# Shaping an antibody against ribosomal protein uL29

The starting design is an antibody Fv that lies along a mostly helical face of uL29, a protein of the bacterial large ribosomal subunit.

Target: MKEIKDLNLKELKKLNDLDEKALKAELSTSAKNLYVLSMKKEVGELKQTHLIKALRRYIAQVKTVANSKGLNIG

Starting design: VH: EVQLVESGGGLVQPGGSLRLSCAASGFTLSNYAMHWVRQAPGKGLEWVAEFDQYLDAAYYADSVKGRFTISADTSKNTAYLQMNSLRAEDTAVYYCAREDDSDDSSGDYFYFAYWGQGTLVTVSS VL: DIQMTQSPSSLSASVGDRVTITCRASQSVGSVLAWYQQKPGKAPKLLIYSASNLQSGVPSRFSGSRSGTDFTLTISSLQPEDFATYYCQQNLFRPLTFGQGTKVEIK

Here is the predicted structure of the unmutated complex.
Amino acid sequence: MKEIKDLNLKELKKLNDLDEKALKAELSTSAKNLYVLSMKKEVGELKQTHLIKALRRYIAQVKTVANSKGLNIG
Amino acid sequence: EVQLVESGGGLVQPGGSLRLSCAASGFTLSNYAMHWVRQAPGKGLEWVAEFDQYLDAAYYADSVKGRFTISADTSKNTAYLQMNSLRAEDTAVYYCAREDDSDDSSGDYFYFAYWGQGTLVTVSS
Amino acid sequence: DIQMTQSPSSLSASVGDRVTITCRASQSVGSVLAWYQQKPGKAPKLLIYSASNLQSGVPSRFSGSRSGTDFTLTISSLQPEDFATYYCQQNLFRPLTFGQGTKVEIK
């Protein structure tokens, strides 16, 4: 995971089109990526600290979209 | 001490170009997403552009997309806004701002704690 | 795009008054909302982040709250230095968007 494009982050318009299964997948994938990057940061191996910030924002976006649809995905 | 200093504003004719600079001190610019926010005289704040050098990602408001290019030079710790094909509605004070987040692992908090003092761009015949 | 609608657009108040400014998002932005104060000729200054968190160095008379897509900035006892324009901003979705501002004027 080296660049933001490797994260495959979706825009709001696309997120609004996702169903519950797809939103759960986005959350799960992003949470896994965040965990891996956070561990790399803890051991001093991560130079691209803004990937962590980008994932935090994206996770918040996914949860917010899900909640606005009445979904509880995590 | 974190400081942001904009420069490069001035009077320009419609269709002209300007490059704005945002010189950063007290922090490493490449560790943060940098933003440009503008304010037309007597009007509110409008987000213009965002650049994150580590992510090699730039984002633009629709009103400036294709005309403005945001960039940075890490060796000078400076962000830039190249403004082309300027229009009268681009007249504004342009601020640069650093995007901060909370240090808390709960992590949903994004805001602009540090702003420059702004540089005035006037697009007029 | 997410529209942020502030109310009122202006108000007149006296020193010591309680002032309430509201901001409504056109769709949910969670709690990812900031409040800024701006005085004439100056850059905006962060007051509140994450809807309710007071920025370091900001007086405790400022507070923020959220109810769904409605956000409130409260100044519990207005001081002379609080006459300014206040903006909310959602920071969750691009384009990042500001409310149109609320000008607080001396009565």
């Amino acid at each position: 995971m080296k660049e933001i494009k490797d994260l495959n982050l979706k825009e709001l318009k696309k997120l609004n089109d996702l169903d519950e299964k797809a939103l759960k997948a986005e959350l799960s994938t992003s949470a896994k990526n965040l965990y891996v990057l956070s561990m790399k940061k803890e051991v001093g191996e991560l130079k691209q600290t803004h990937l962590i910030k980008a994932l935090r924002r994206y996770i918040a976006q996914v949860k917010t979209v899900a909640n606005s649809k009445g979904l509880n995905i995590g | 001490e974190v400081q942001l200093v904009e420069s490069g504003g001035g009077l320009v004719q419609p269709g002209g170009s300007l490059r704005l600079s945002c010189a950063a001190s007290g922090f490493t610019l490449s560790n943060y997403a940098m933003h440009w926010v503008r304010q037309a005289p007597g009007k509110g704040l409008e987000w213009v552009a965002e650049f994150d050098q580590y992510l090699d990602a730039a984002y633009y408001a629709d009103s400036v997309k294709g005309r403005f290019t945001i960039s940075a030079d890490t060796s000078k710790n400076t962000a830039y806004l190249q403004m082309n094909s300027l229009r009268a509605e681009d007249t504004a004070v342009y601020y640069c701002a650093r995007e901060d987040d909370s240090d808390d692992s709960s992590g949903d908090y994004f805001y602009f704690a540090y702003w420059g003092q702004g540089t005035l761009v006037t697009v007029s015949s | 795009d997410i529209q942020m609608t502030q109310s009122p657009s202006s108000l007149s108040a006296s020193v010591g008054d309680r002032v309430t400014i509201t901001c409504r998002a056109s769709q949910s932005v969670g709690s990812v909302l900031a409040w800024y104060q701006q005085k004439p000729g100056k850059a905006p200054k962060l007051l509140i982040y994450s809807a309710s968190n007071l920025q370091s160095g900001v007086p405790s008379r400022f507070s923020g709250s959220r109810s769904g897509t409605d956000f409130t900035l409260t100044i519990s006892s207005l001081q002379p230095e609080d006459f300014a324009t206040y903006y909310c901003q959602q920071n969750l979705f691009r384009p990042l968007t500001f409310g149109q501002g609320t000008k607080v004027e001396i009565k």

Numbering runs sequentially along each chain rather than by an antibody scheme. The heavy-chain CDR-H2 loop covers the target around K47 and H50, CDR-H3 faces the basic target residues K53, R56 and R57, and light-chain CDR-L3 lies against target L12 and the stretch from A60 to V65.

All structures here are computed, and each change is judged from its modelled interface, with nothing measured. Every trial modifies the best design so far, called the incumbent.

## Trial 1

What does heavy-chain S102->D do in CDR-H3?

Result: The design ranks about the same, and the incumbent stays. Serine only grazes target R56, and aspartate finds no lasting partner. A negative charge near a basic patch does not automatically form a salt bridge.

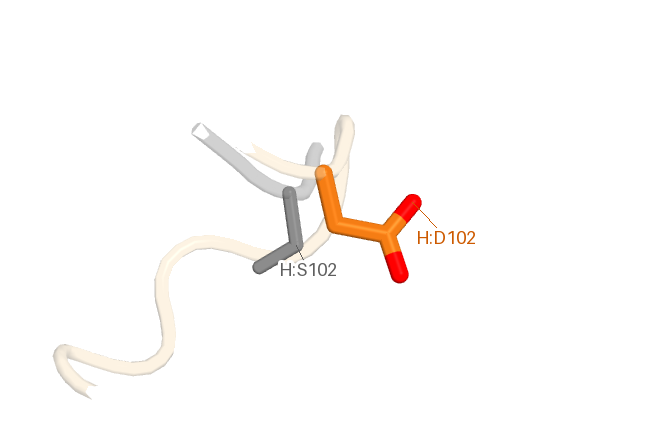
Heavy-chain S102->D, with the old side chain gray and the new orange; target residues, blue in other close-ups, are too distant to appear. These views use one predicted model apiece and draw its polar contacts as dashes; the text counts only contacts that most of the models share.

## Trial 2

How does heavy-chain Y32->L / light-chain L96->D fare?

Result: The pair is predicted to be harmful and is dropped. The CDR-H1 tyrosine's faint contact with target H50 disappears, and heavy-chain E99 loses its packing and backbone hydrogen bond with target K53. Light-chain position 96, in CDR-L3, has no steady target contact with either residue, so the effect may be indirect.

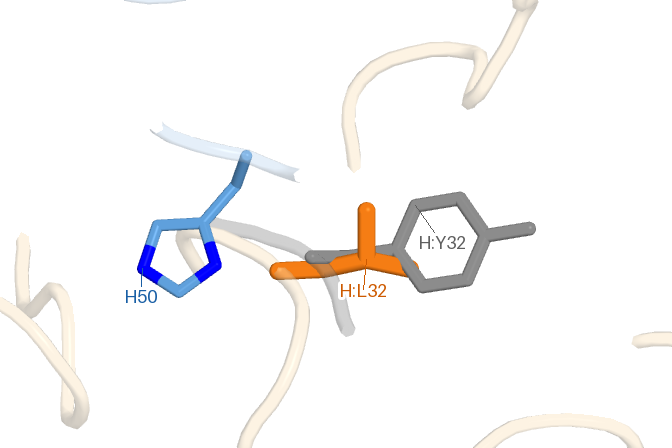
Heavy-chain Y32->L beside target H50.

## Trial 3

What follows from heavy-chain F110->Y / light-chain F93->N?

Result: The variant is expected to be a far weaker binder and is set aside. In the incumbent, F110 in CDR-H3 rests against target K53, R56 and R57, while F93 in CDR-L3 covers target L12, Q61, T64 and V65. The variant cannot be placed reliably on the target. Making both nonpolar surfaces more polar is a plausible cause, but their shares cannot be separated.

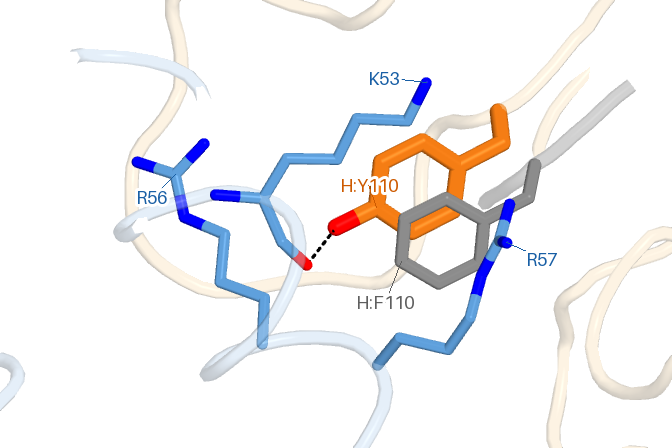
Heavy-chain F110->Y with target K53, R56 and R57.

## Trial 4

What happens with light-chain N91->D, in CDR-L3?

Result: It ranks better and becomes the incumbent. Aspartate keeps asparagine's backbone hydrogen bond to target R57 and adds a salt bridge to it. Heavy-chain D108 also pairs with target R56, and light-chain Q27 reaches target L12. The likely lesson is that charge pays where a similarly shaped residue already sits beside the opposite charge.

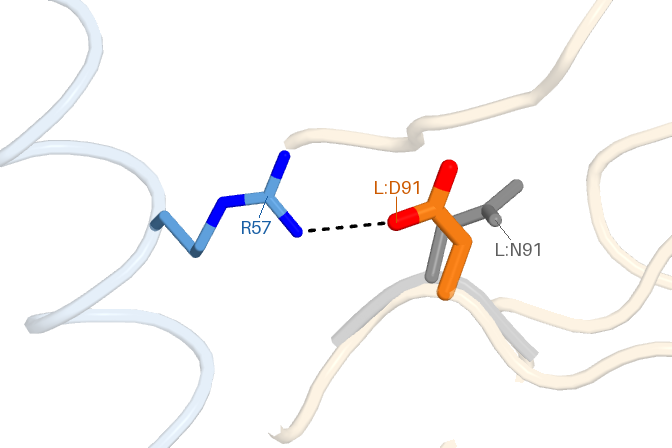
Light-chain N91->D beside target R57.

## Trial 5

What is the effect of light-chain G30->N, in CDR-L1?

Result: The change is predicted to be harmful, so glycine remains. Both residues merely skim target T64, and the contacts do not explain the difference.

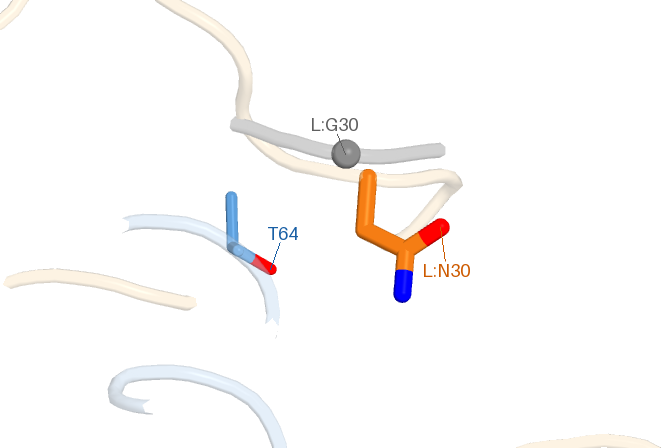
Light-chain G30->N near target T64.

## Trial 6

How does CDR-H3 respond to heavy-chain E99->I?

Result: The design ranks worse and is discarded. Glutamate forms salt bridges with target K53 and R57, whereas uncharged isoleucine only brushes target H50 and K53. The antibody shifts, and heavy-chain L55 leaves target H50. The acid probably helps fix the binder's position along the helix.

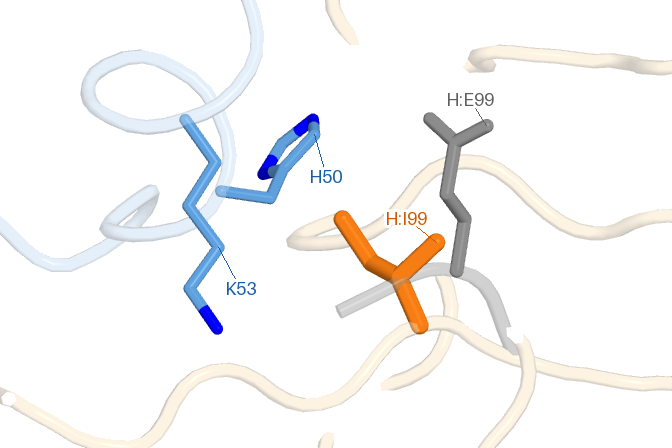
Heavy-chain E99->I with target H50 and K53, the old binder superimposed on the new pose.

## Trial 7

Where does heavy-chain D101->Y / light-chain F93->L lead?

Result: A far weaker binder is expected, and the incumbent holds. D101 in CDR-H3 touches target K53 and makes a salt bridge with target R56, which tyrosine cannot form. Leucine keeps light-chain position 93 nonpolar but lacks the broad ring. No dependable complex emerges, and either change could be responsible.

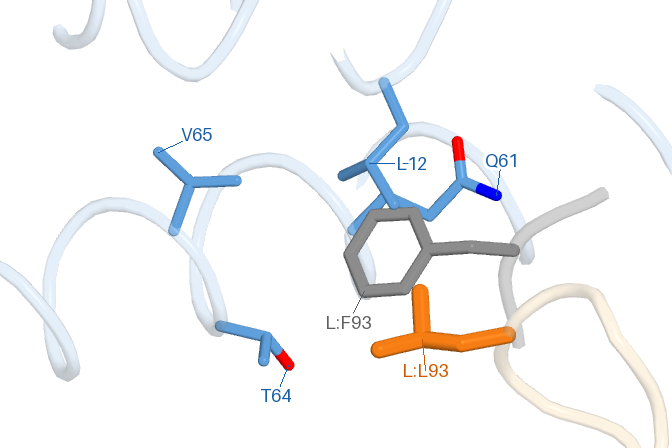
Light-chain F93->L with target L12, Q61, T64 and V65.

## Trial 8

What about light-chain F93->Y by itself?

Result: It ranks worse, so phenylalanine stays. Tyrosine still meets target L12 and Q61 and adds a hydrogen bond to the Q61 backbone, but it gives up target T64 and V65. The new bond apparently does not repay the lost packing.

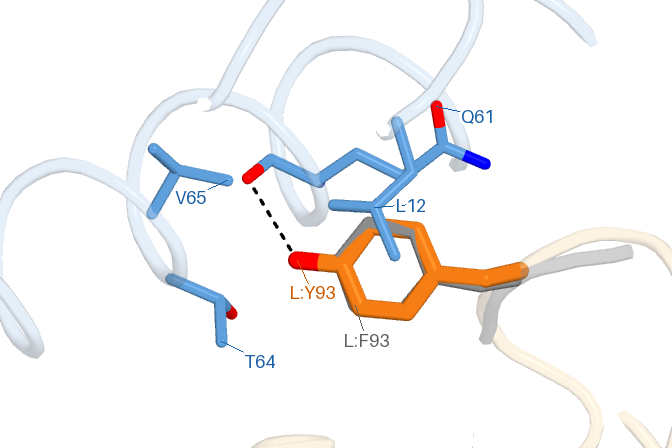
Light-chain F93->Y with target L12, Q61, T64 and V65.

## Trial 9

What does heavy-chain Y32->L do alone?

Result: The change is predicted to be harmful and is not kept. The slight contact with target H50 again vanishes. CDR-H3 contacts rearrange too: heavy-chain D100 replaces E99 in a backbone hydrogen bond to target K53, and heavy-chain D101 stops resting against that lysine. Position 32 may influence how the neighboring loop sits.

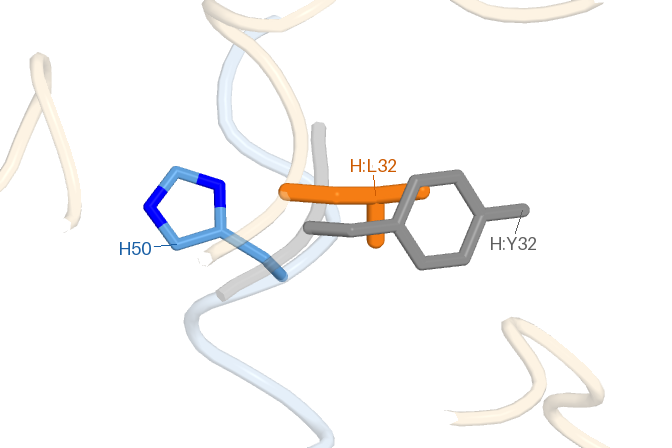
Heavy-chain Y32->L near target H50, the old binder superimposed on the new pose.

## Trial 10

How does heavy-chain Y32->Q / Y109->R compare?

Result: This variant is expected to be a stronger binder and takes over as incumbent. Glutamine, unlike leucine, preserves the light touch on target H50. In CDR-H3, R109 makes a backbone hydrogen bond to target K53, where tyrosine has no stable contact. Heavy-chain Y54 trades packing against target H50 for I4 and L51. Neither change can be credited alone.

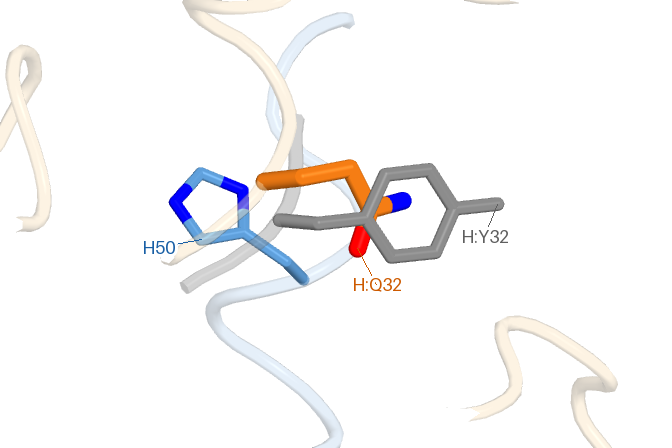
Heavy-chain Y32->Q near target H50, the old binder superimposed on the new pose.

## Trial 11

What comes of heavy-chain D52->S / light-chain V32->Y?

Result: The pair is predicted to be helpful, and both changes enter the incumbent. In CDR-H2, serine gives up aspartate's hydrogen bond to target H50, while heavy-chain L55 settles against that histidine. In CDR-L1, tyrosine reaches target A60, which valine does not, plausibly because the small alanine leaves room for a ring. Light-chain Q27 also gains a hydrogen bond to target N16. The benefit could come from either chain.

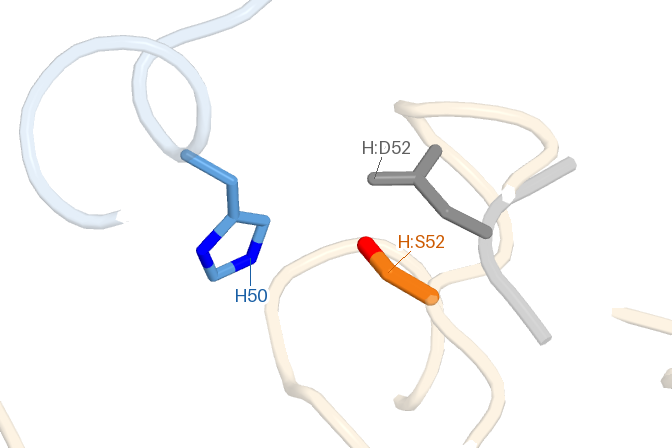
Heavy-chain D52->S beside target H50.

## Trial 12

How does the interface take heavy-chain Y54->F / F110->L?

Result: It ranks far worse, and neither change is retained. Y54 in CDR-H2 lies against target K47, Q48 and H50 and hydrogen-bonds to the backbone of K47 and Q48. Phenylalanine, lacking the hydroxyl, keeps only H50. Leucine at 110 holds target R57 but loses K53, and heavy-chain E99 loses its salt bridge to R57. Losses at both sites may contribute.

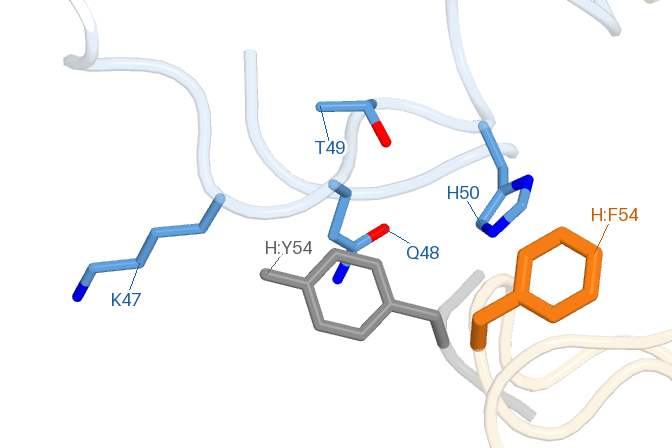
Heavy-chain Y54->F with target K47, Q48, T49 and H50.

## Trial 13

What should we expect of heavy-chain S105->G / light-chain L92->T?

Result: The pair is predicted to be very harmful and is rejected. Glycine removes only a marginal CDR-H3 contact with target R56. In CDR-L3, leucine spans target A60, Q61 and T64, whereas the shorter threonine retains just Q61 and also loses a backbone hydrogen bond to target R57. That is the more visible loss, though glycine could also loosen its loop.

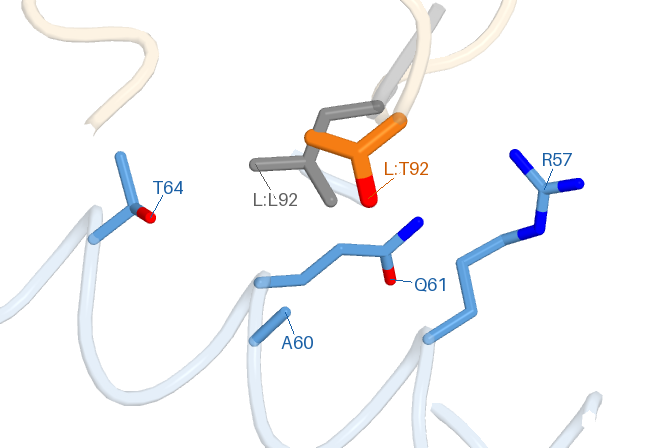
Light-chain L92->T with target R57, A60, Q61 and T64.

## Trial 14

What happens with heavy-chain L55->I / light-chain L92->Y?

Result: The variant is expected to be a much weaker binder, leaving the incumbent in place. L55 in CDR-H2 nestles among target I4, H50 and L51, and isoleucine branches closer to the backbone. Tyrosine brings a bulky ring to the site beside target A60, Q61 and T64. Either could spoil the fit, but the modelled complex is too uncertain to show how.

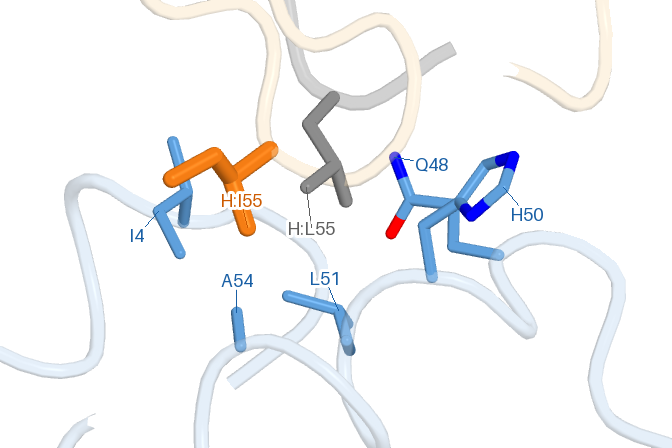
Heavy-chain L55->I, with the variant overlaid on the earlier pose near target I4, Q48, H50, L51 and A54.

## Trial 15

How does heavy-chain L55->F / E99->D perform?

Result: This design ranks far worse and is not carried forward. Phenylalanine keeps target I4 and H50 but misses L51. Aspartate, one carbon shorter than glutamate, retains the salt bridge to target K53 but not to R57. Together they suggest that shape and reach matter even when chemical character is conserved.

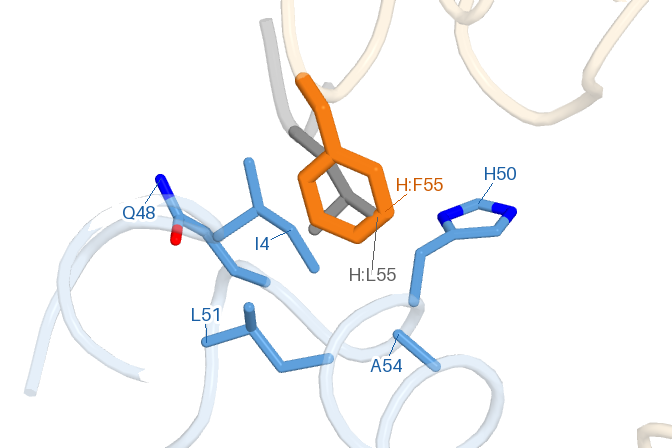
Heavy-chain L55->F with target I4, Q48, H50, L51 and A54.

## Trial 16

What does light-chain R94->P do to CDR-L3?

Result: The change is predicted to be severely harmful, so arginine stays. R94 sits near the like-charged target R57, yet replacing it leaves no credible binding arrangement. Proline restricts the backbone and may distort the loop carrying light-chain L92 and F93, so this says little about the charge itself.

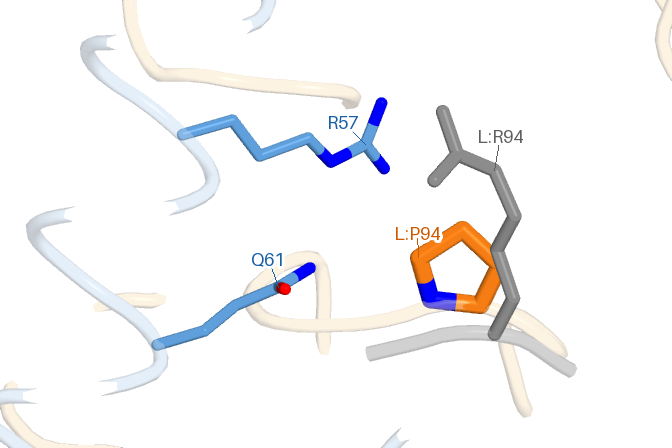
Light-chain R94->P, with the variant overlaid on the earlier pose near target R57 and Q61.

## Trial 17

What is the effect of heavy-chain N31->L, in CDR-H1?

Result: It is predicted to be harmless but no improvement, and the incumbent stands. Asparagine scarcely meets target H50, while leucine rests against it and makes a backbone hydrogen bond. Added contact need not improve the ranking.

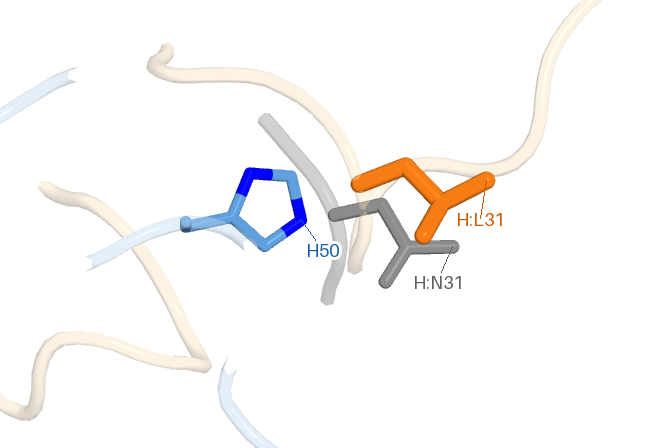
Heavy-chain N31->L beside target H50.

## The final design

The best design comes from trial 11 and carries heavy-chain Y32->Q / D52->S / Y109->R and light-chain V32->Y / N91->D. It ranks far better than the start, and its interface is predicted with confidence.

Final design: VH: EVQLVESGGGLVQPGGSLRLSCAASGFTLSNQAMHWVRQAPGKGLEWVAEFSQYLDAAYYADSVKGRFTISADTSKNTAYLQMNSLRAEDTAVYYCAREDDSDDSSGDRFYFAYWGQGTLVTVSS VL: DIQMTQSPSSLSASVGDRVTITCRASQSVGSYLAWYQQKPGKAPKLLIYSASNLQSGVPSRFSGSRSGTDFTLTISSLQPEDFATYYCQQDLFRPLTFGQGTKVEIK

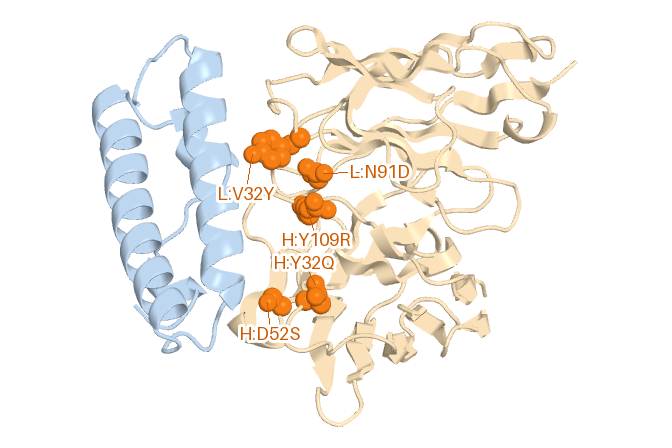
The final complex, with the target pale blue, the binder pale orange and side chains that differ from the start as orange spheres.

## What this target wants

Around target K47 to L51, the predictions favor a hydrogen-bonding ring at heavy-chain 54 and leucine at heavy-chain 55. Against target K53 and R57, they favor glutamate at heavy-chain 99, with phenylalanine at heavy-chain 110 lying along the basic side chains. Aspartate is preferred to asparagine at light-chain 91, although the final model shows only its backbone hydrogen bond to R57.

The patch of target L12, A60, Q61, T64 and V65 favors nonpolar packing from light-chain L92 and F93, with light-chain Y32 alongside. Support for the two leucines, heavy-chain Y54 and F110, and the changes adopted in trials 10 and 11 comes only from paired changes.

The predictions argue against removing the acid at heavy-chain 99, adding a hydroxyl at light-chain 93, or placing proline at light-chain 94, leucine at heavy-chain 32 or asparagine at light-chain 30. They favor keeping the exact shapes of the central side chains and putting negative charge where a basic partner is within reach.